Side-chain substitutions in a minibinder against Holliday junction resolvase

The target, Holliday junction resolvase: MSGNKSRRKGHDYERAIRKEFRNYGWKFCETSRYASKMIDNAKIDLVGTDPFAIQCKSTTNNPSYHKILDQMKPNKPMYKLIYHKRQGGREYVIMEKNDWLEILEMLTENNIIKPY

The starting binder, a 94-residue minibinder: SAYEEGMTEEEYEELEEGVRNAMEVLISARAEALGMSEETFARWYSQGLMRGLDAVAELLAERGLSYQSLTDDQMTEVWRVIGETIDEVIAENQ

Predicted structure:
């Protein structure tokens, strides 16, 4: 995909994820680009999504999620997520396994998910 | 309150806290990119935020809009006003 179309699809995807977060109750969720053009996004595409730091990717290629997660520099401890939309419309959320295990522990400790 | 157009004091404080919390994730990286200490950047950022909040309150009052009933598109415009004001203050003080 050419640079202009890839960038527009990336911006469209960010706004879609913003809408989902607002629908789930993150009412101050905004794209980093609209929040301030002078403030570096630190490779983070959405603000107002605590405790999640989010980068959005809409690509035809398999991204190096290791490099992307390492490049994300939130100012505080956060669960780093990649929201990845592939060509063909399938979408994935990628995170460090240890972050997922921490979330899983919270879900089981609070009886939201019960082990068999 | 429901009868006040624009923003109550409580709504102003809620918007301020929401924006500060949302933007916290980016502050260190941006201060570094601009060659400022975090303390200096935070000072100009806070000035810009306060001016932006005032601009938002004035905008909502002028348009007869209630903060509690803003649509998603209107919330995006609120963010734009705040972000542009912050950017102006920072640019004025580089």
């Amino acid at each position: 995909m050419s640079g202009n179309k890839s960038r527009r699809k990336g911006h469209d995807y960010e706004r879609a994820i913003r809408k989902e977060f607002r629908n789930y109750g993150w009412k101050f969720c905004e794209t980093s680009r609209y929040a301030s053009k002078m403030i570096d996004n630190a490779k983070i595409d959405l603000v107002g999504t605590d405790p999640f730091a989010i980068q959005c990717k809409s690509t035809t290629n398999n991204p190096s999620y290791h490099k992307i997660l390492d490049q994300m520099k939130p100012n505080k401890p956060m669960y780093k997520l990649i929201y990845h939309k592939r060509q063909g419309g399938r979408e994935y959320v990628i995170m460090e396994k240890n972050d997922w295990l921490e979330i899983l522990e919270m879900l089981t400790e609070n009886n939201i998910i019960k082990p068999y | 309150s429901a009868y006040e157009e624009g923003m109550t004091e409580e709504e102003y404080e809620e918007l301020e806290e929401g924006v500060r919390n949302a933007m916290e994730v980016l502050i260190s990286a941006r201060a570094e990119a601009l060659g400022m200490s975090e303390e200096t950047f935070a000072r100009w950022y806070s000035q810009g935020l306060m001016r932006g909040l005032d601009a938002v309150a004035e905008l909502l009052a002028e348009r007869g809009l209630s903060y509690q009933s803003l649509t998603d598109d209107q919330m995006t415009e609120v963010w734009r006003v705040i972000g542009e004001t912050i950017d102006e203050v920072i640019a004025e003080n580089q």

The site consists mostly of target loops, including K27 to E30, S36 to A42, V47 and K73 to M78, with R22, Y34 and A35 contributed by helices. The binder meets it mainly through its first and third helices. Nothing here is measured: every structure and outcome is a computed prediction. Each candidate is built on the baseline, the leading design at that point, and compared with it.

1. Binder D87, in helix 3, hydrogen-bonds to the target's S36 and K37 backbone and lies against M38. Would D to Q at position 87 be expected to mature affinity? No, predicted affinity erodes, and the baseline stays. The candidate cannot be placed reliably on the target. Glutamine is longer and uncharged, and a carboxylate probably suits this loop's backbone and lysine better.

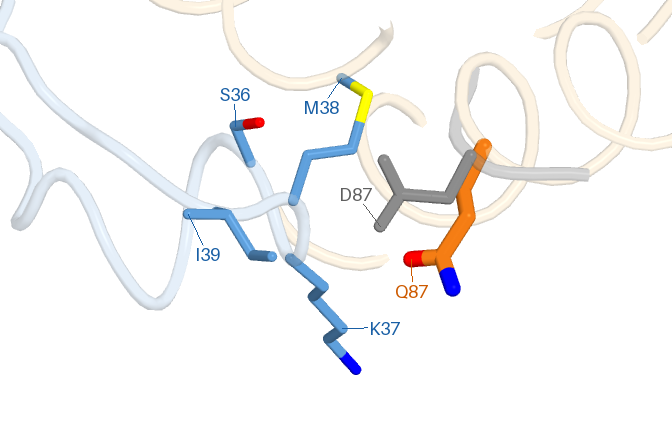
D to Q at position 87 beside target S36, K37, M38 and I39, with the old side chain gray, the new one orange and target residues blue. Here and below, any dashes link polar atoms that lie close in one sampled model; some don't hold up in repeat predictions, and the text doesn't count them.

2. Binder R80, in helix 3, only grazes the target's Y34. Does R to E at position 80 do anything to predicted binding? Yes, it strengthens it, and E80 joins the baseline. The glutamate also just grazes Y34. Binder T76 gains a hydrogen bond to target R18 and contact with target E30, while binder W79 loses its bond to the target's F28 backbone. The charge reversal plausibly suits a site rich in lysine and arginine.

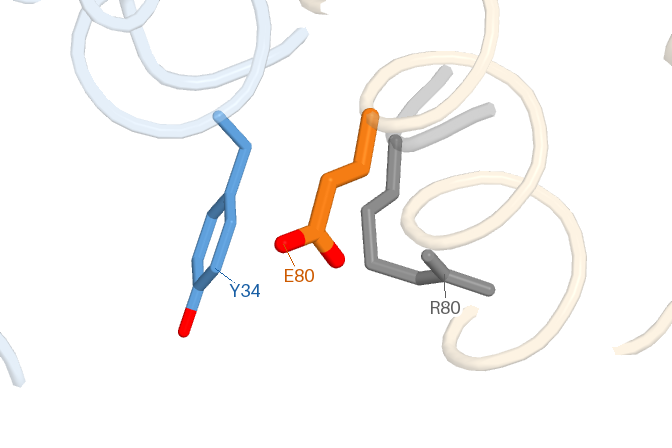
R to E at position 80, with target Y34.

3. Binder E38, in helix 2, has no lasting contact with the target, while D87 bonds to the target's S36 and the backbone of K37 and M38. Which is predicted to bind more strongly, the baseline or a candidate with E to Y at position 38 and D to E at position 87? Neither; they look equivalent, and the baseline stays. Y38 remains off the interface. E87 loses the S36 bond but keeps the backbone bonds and rests against K37 and M38. This suggests that charge matters more than length at 87, though the paired substitution could mask an effect.

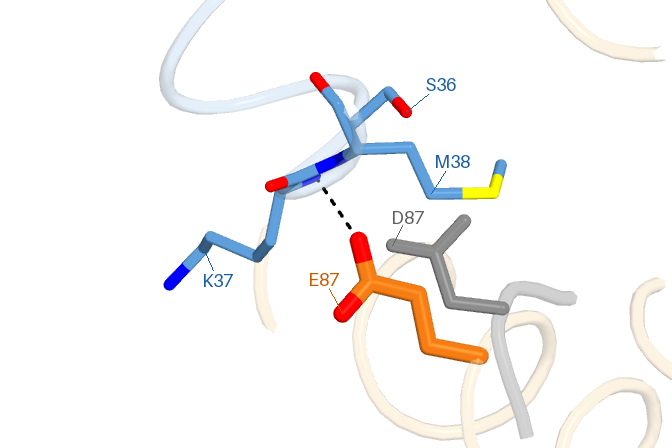
D to E at position 87, with target S36, K37 and M38.

4. In binder helix 1, L15 rests against the target's F28 and I27 brushes its N75. Is a candidate with L to S at position 15 and I to N at position 27 a stronger binder in the prediction? No, it is far weaker, has no dependable placement, and is dropped. Both substitutions trade a hydrophobic side chain for a polar one. Losing leucine's fit against F28 is a plausible cause, but the two effects cannot be separated.

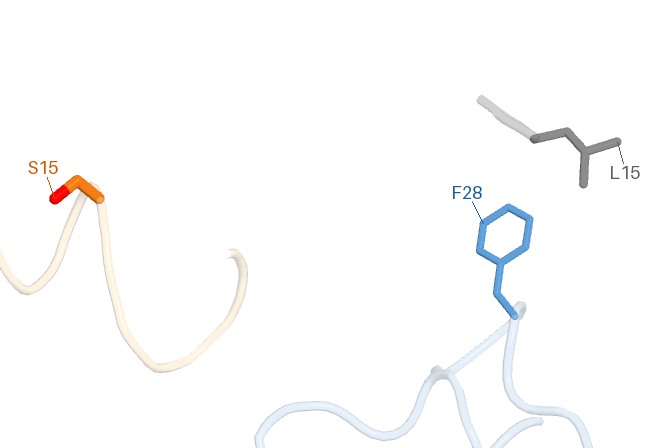
L to S at position 15 near target F28, overlaid on the baseline's pose.

5. Also in helix 1, binder M23 touches the target's V47, and binder S28 its N75. Does modelled binding get worse or better with M to Y at position 23 and S to Q at position 28? Much worse, most likely, so the baseline stands. The complex no longer takes a trustworthy shape. Both new side chains are larger, and either might crowd the helix away from the target.

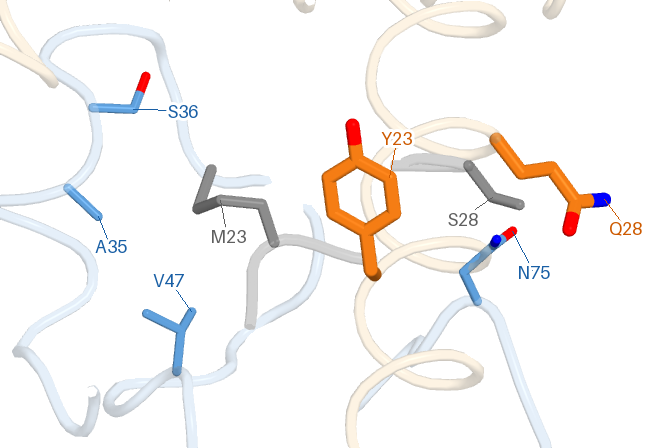
M to Y at position 23 and S to Q at position 28 with target A35, S36, V47 and N75, overlaid on the baseline's pose.

6. In helix 1, binder E14 forms a salt bridge with the target's K27 and touches its F28, while binder A33 skims target N41. Would E to Y at position 14 with A to Q at position 33 count as affinity maturation? No, predicted affinity falls sharply, and neither is kept. The candidate's position on the target is uncertain. Tyrosine cannot replace the salt bridge, which may explain the loss, although the added bulk at 33 could contribute.

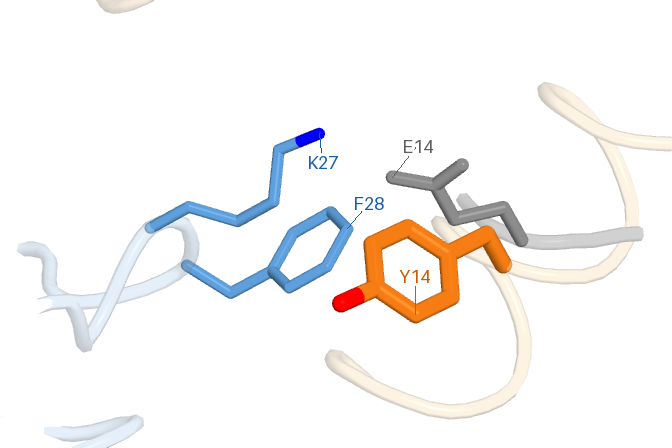
E to Y at position 14 with target K27 and F28, overlaid on the baseline's pose.

7. Binder R30, in helix 1, hydrogen-bonds to the target's S36 and leans on its M38. Does R to V at position 30 affect predicted binding at all? Not really; it is neutral, and R30 stays. Valine keeps the M38 contact without the hydrogen bond, and binder T76 loses touch with target E30. The arginine's polar tip appears dispensable, perhaps because nonpolar contact with M38 is enough.

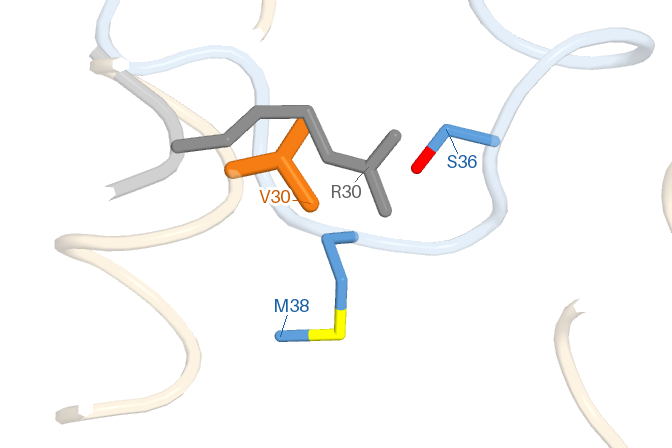
R to V at position 30, with target S36 and M38.

8. Binder L15 sits against the target's F28, and I27 lightly touches its N75. Ranked against the baseline, where does a candidate with L to F at position 15 and I to V at position 27 fall? The baseline is predicted to bind far more strongly and is retained. No reliable complex emerges. Both positions stay hydrophobic, so shape is the likelier problem, but this pair alone cannot show at which one.

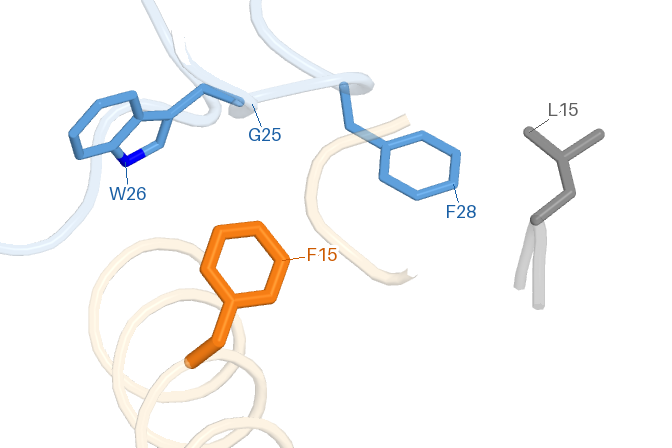
L to F at position 15 with target G25, W26 and F28, overlaid on the baseline's pose.

9. Binder A22, in helix 1, meets the target's V47, and binder E84, in helix 3, lies along its K37. Is a candidate with A to W at position 22 and E to K at position 84 expected to bind more strongly? No, far more weakly, and it is set aside. It finds no convincing placement. Tryptophan may not fit where alanine does, and the new lysine could repel K37; either might be responsible.

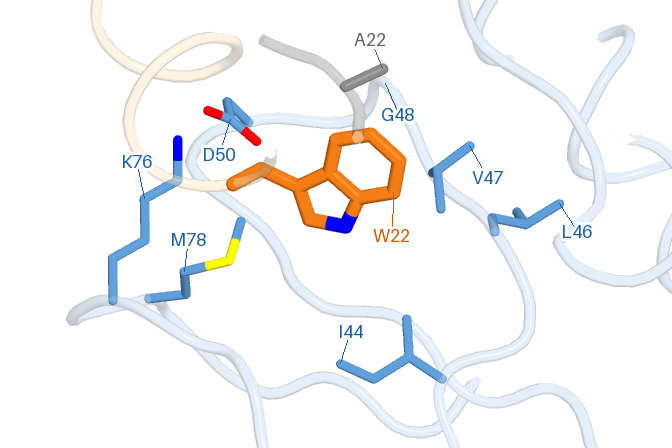
A to W at position 22 with target residues including I44, V47 and M78, overlaid on the baseline's pose.

10. Binder G18, in helix 1, just reaches the target's F28, and I90, in helix 3, rests on its M38. Is binding predicted to get worse or better with G to R at position 18 and I to T at position 90? Much worse, most likely, and the baseline holds. The binding arrangement becomes uncertain. Arginine adds bulk and positive charge near F28, while threonine offers M38 less hydrophobic surface. Their shares of the loss are unknown.

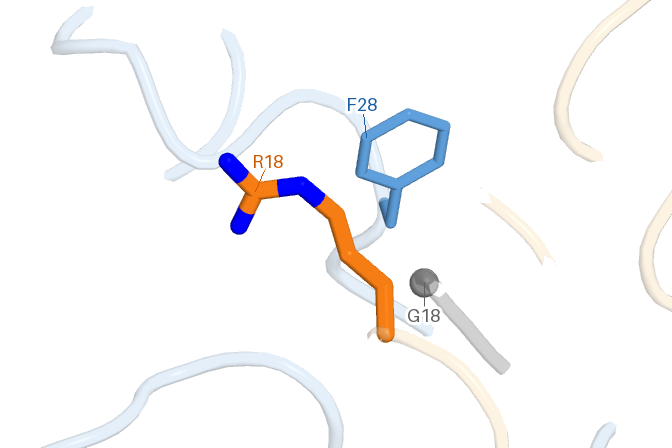
G to R at position 18, with target F28.

11. Binder G83, in helix 3, makes glancing contact with the target's A35. Would G to D at position 83 be an affinity-maturing change in the prediction? No, it erodes affinity severely, and glycine stays. The candidate cannot be positioned with confidence. Glycine probably lets the helix approach A35 closely, leaving little room for a charged side chain.

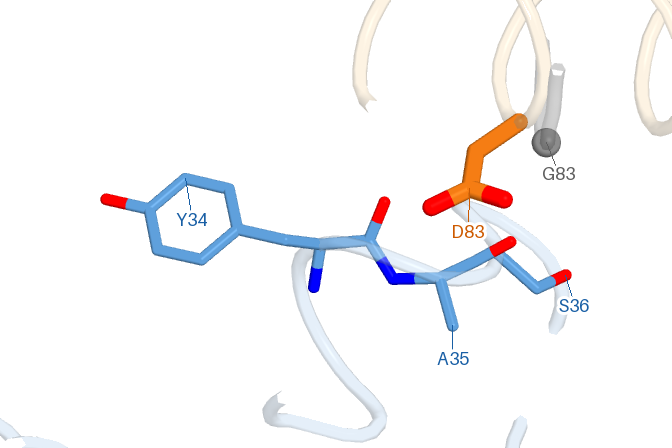
G to D at position 83 with target Y34, A35 and S36, overlaid on the baseline's pose.

12. Binder L15 lies against the target's F28. Does L to F at position 15, on its own, do anything to computed binding? Yes, it weakens it greatly, and leucine stays. Again there is no dependable placement. This substitution is enough to account for candidate 8, leaving the effect of valine at 27 unknown. Together with the serine in candidate 4, it suggests that position 15 needs a hydrophobic side chain of leucine's size and shape.

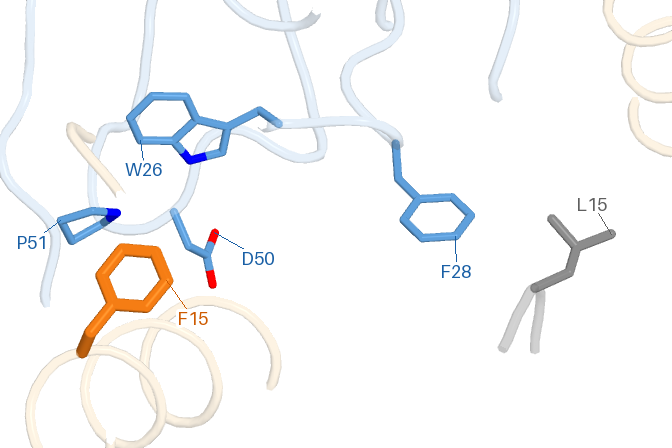
L to F at position 15 with target W26, F28, D50 and P51, overlaid on the baseline's pose.

13. Binder E24, in helix 1, makes a backbone hydrogen bond to the target's N75, and lies against its K76 in a salt bridge. Which is predicted to bind more strongly, the baseline or E to N at position 24? The baseline, by a wide margin, so it stays. The candidate has no well-supported position. Asparagine could still make the backbone bond, so the lost charge and reach toward K76 are the likely cause.

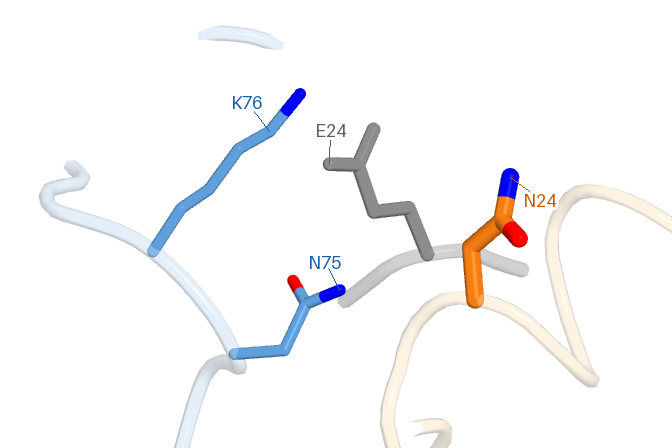
E to N at position 24, with target N75 and K76.

14. Binder I27, in helix 1, brushes the target's N75, and binder M75, in helix 3, touches its F28. Is a candidate with I to L at position 27 and M to F at position 75 a stronger binder? Yes, it is predicted to be stronger, and both substitutions enter the baseline. L27 settles more fully against N75 and F75 keeps the F28 contact, though binder E24 no longer nestles against target K76. Leucine's good fit in helices and an aromatic pairing with F28 could each help, but neither is tested alone.

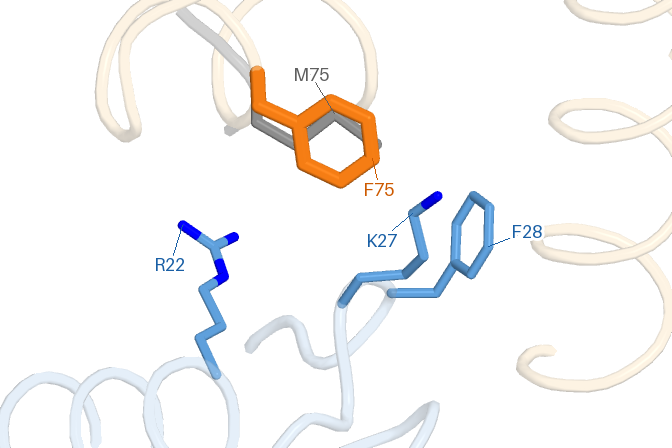
M to F at position 75, with target R22, K27 and F28.

15. Binder A29, in helix 1, sits against the target's N41 and A42, and Y67, in a binder loop, skims target F28. Does predicted binding get worse or better with A to H at position 29 and Y to M at position 67? Worse, most likely, and neither is kept. H29 retains A42, gives up N41, and reaches target K73, bonding to its backbone. M67 loses contact with the target. Binder E24 regains its fit against K76, and W79 its bond to the F28 backbone. These gains do not explain the decline; crowding at 29 or loss of the tyrosine's support might.

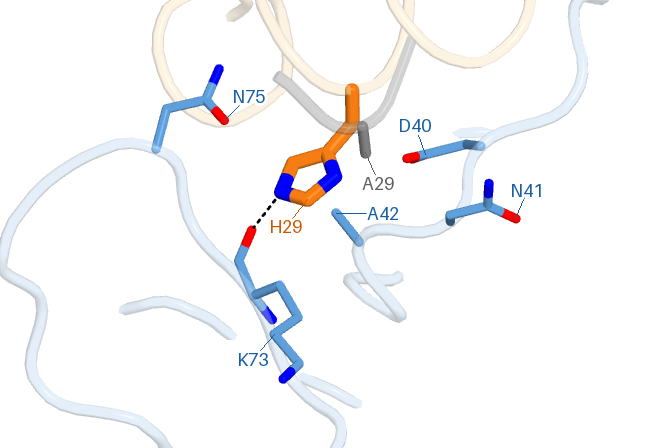
A to H at position 29, with target D40, N41, A42, K73 and N75.

16. Binder M50, in helix 2, makes no persistent contact with the target. Would E in place of M at position 50 be expected to mature affinity? Yes, predicted affinity improves, and E50 joins the baseline. The glutamate also stays off the interface, but binder S28 gains a backbone hydrogen bond to target N75, and binder A29 and A33 come against target D40. The effect seems indirect, perhaps through overall charge or a small shift of helix 1.

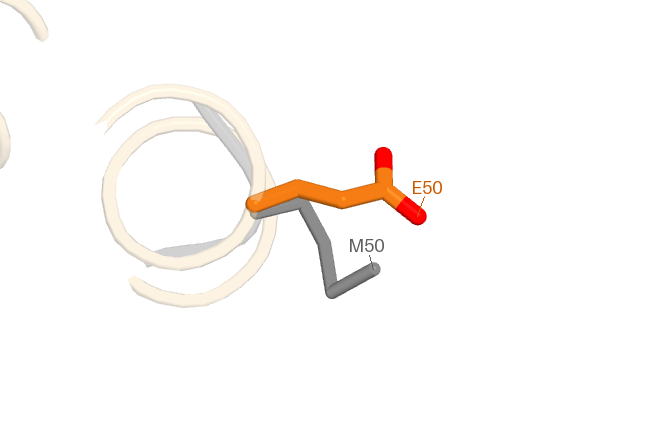
M to E at position 50, with no target residue close enough to draw.

17. Binder T85, in helix 3, has no regular contact with the target. Does T to I at position 85 do anything to modelled binding? Yes, it weakens it greatly, and threonine stays. The candidate has no reliable placement. Interface contacts do not explain this, though a larger hydrophobic side chain might disturb how the binder's helices fit together.

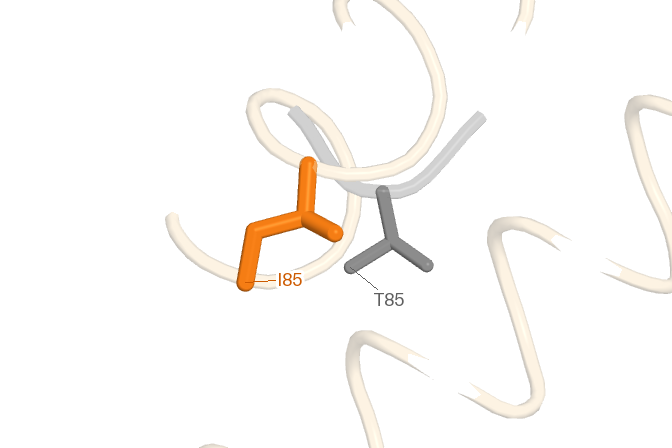
T to I at position 85, overlaid on the baseline's pose, with no target residue close enough to draw.

18. Binder S66, in a loop, also lies off the interface. How does S to D at position 66 rank against the baseline? The baseline is predicted to bind far more strongly and is retained. D66 makes no lasting target contact either. Binder V25 gains contact with target I44, but binder M23 leaves target V47, and binder E24 and S28 lose their backbone bonds to target N75. The altered loop may shift helix 1, so added negative charge is not helpful everywhere.

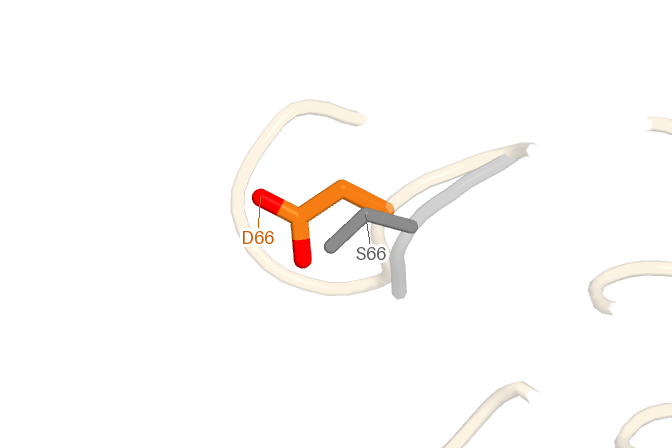
S to D at position 66, with no target residue close enough to draw.

The best design overall is candidate 16, carrying I to L at position 27, M to E at position 50, M to F at position 75 and R to E at position 80. It is predicted to bind far better than the starting binder, with a confidently modelled interface.

Its sequence: SAYEEGMTEEEYEELEEGVRNAMEVLLSARAEALGMSEETFARWYSQGLERGLDAVAELLAERGLSYQSLTDDQFTEVWEVIGETIDEVIAENQ

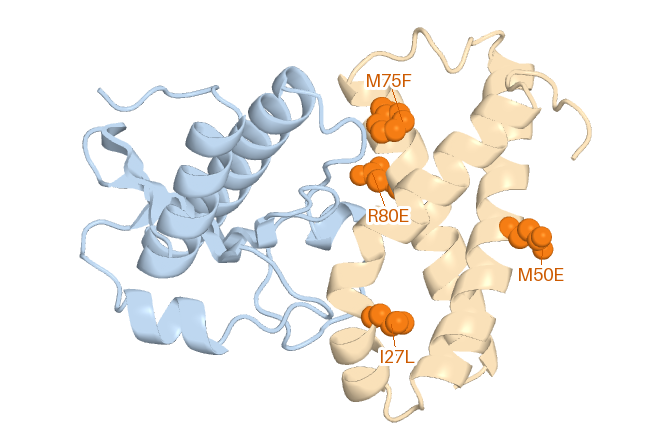
The whole final complex, with the target pale blue, the binder pale orange and side chains that differ from the start as orange spheres.

The predictions favor a binder that combines closely fitted hydrophobic side chains with well-placed acids. Around the target's F28, they favor leucine at binder position 15 and, as a pair with leucine at 27 beside target N75, phenylalanine at 75. Binder A22, M23, L26 and W79 cover target V47, and binder V25 meets target P74 and M78, although none of these is varied alone. Target M38 is covered by binder R30, L34, F41 and I90, with valine serving about as well at 30.

Among the acids, the clearest support is for glutamate at binder position 24, opposite target K76, and a carboxylate at 87, against the target's S36 to M38 loop. Glutamate is also favored at 80 and 50, apparently for indirect reasons. Binder E14 and D72 form salt bridges with target K27 and R22 in the final model.

The predictions argue against neutral amides at binder positions 24 and 87, an aromatic ring at 15 and aspartate in place of the glycine at 83. Added bulk at 18, 22, 23, 28, 29 and 33 is suspect, though it is tried only in paired substitutions. Positions off the interface also need care, since isoleucine at 85 and aspartate at 66 each bring a large predicted loss.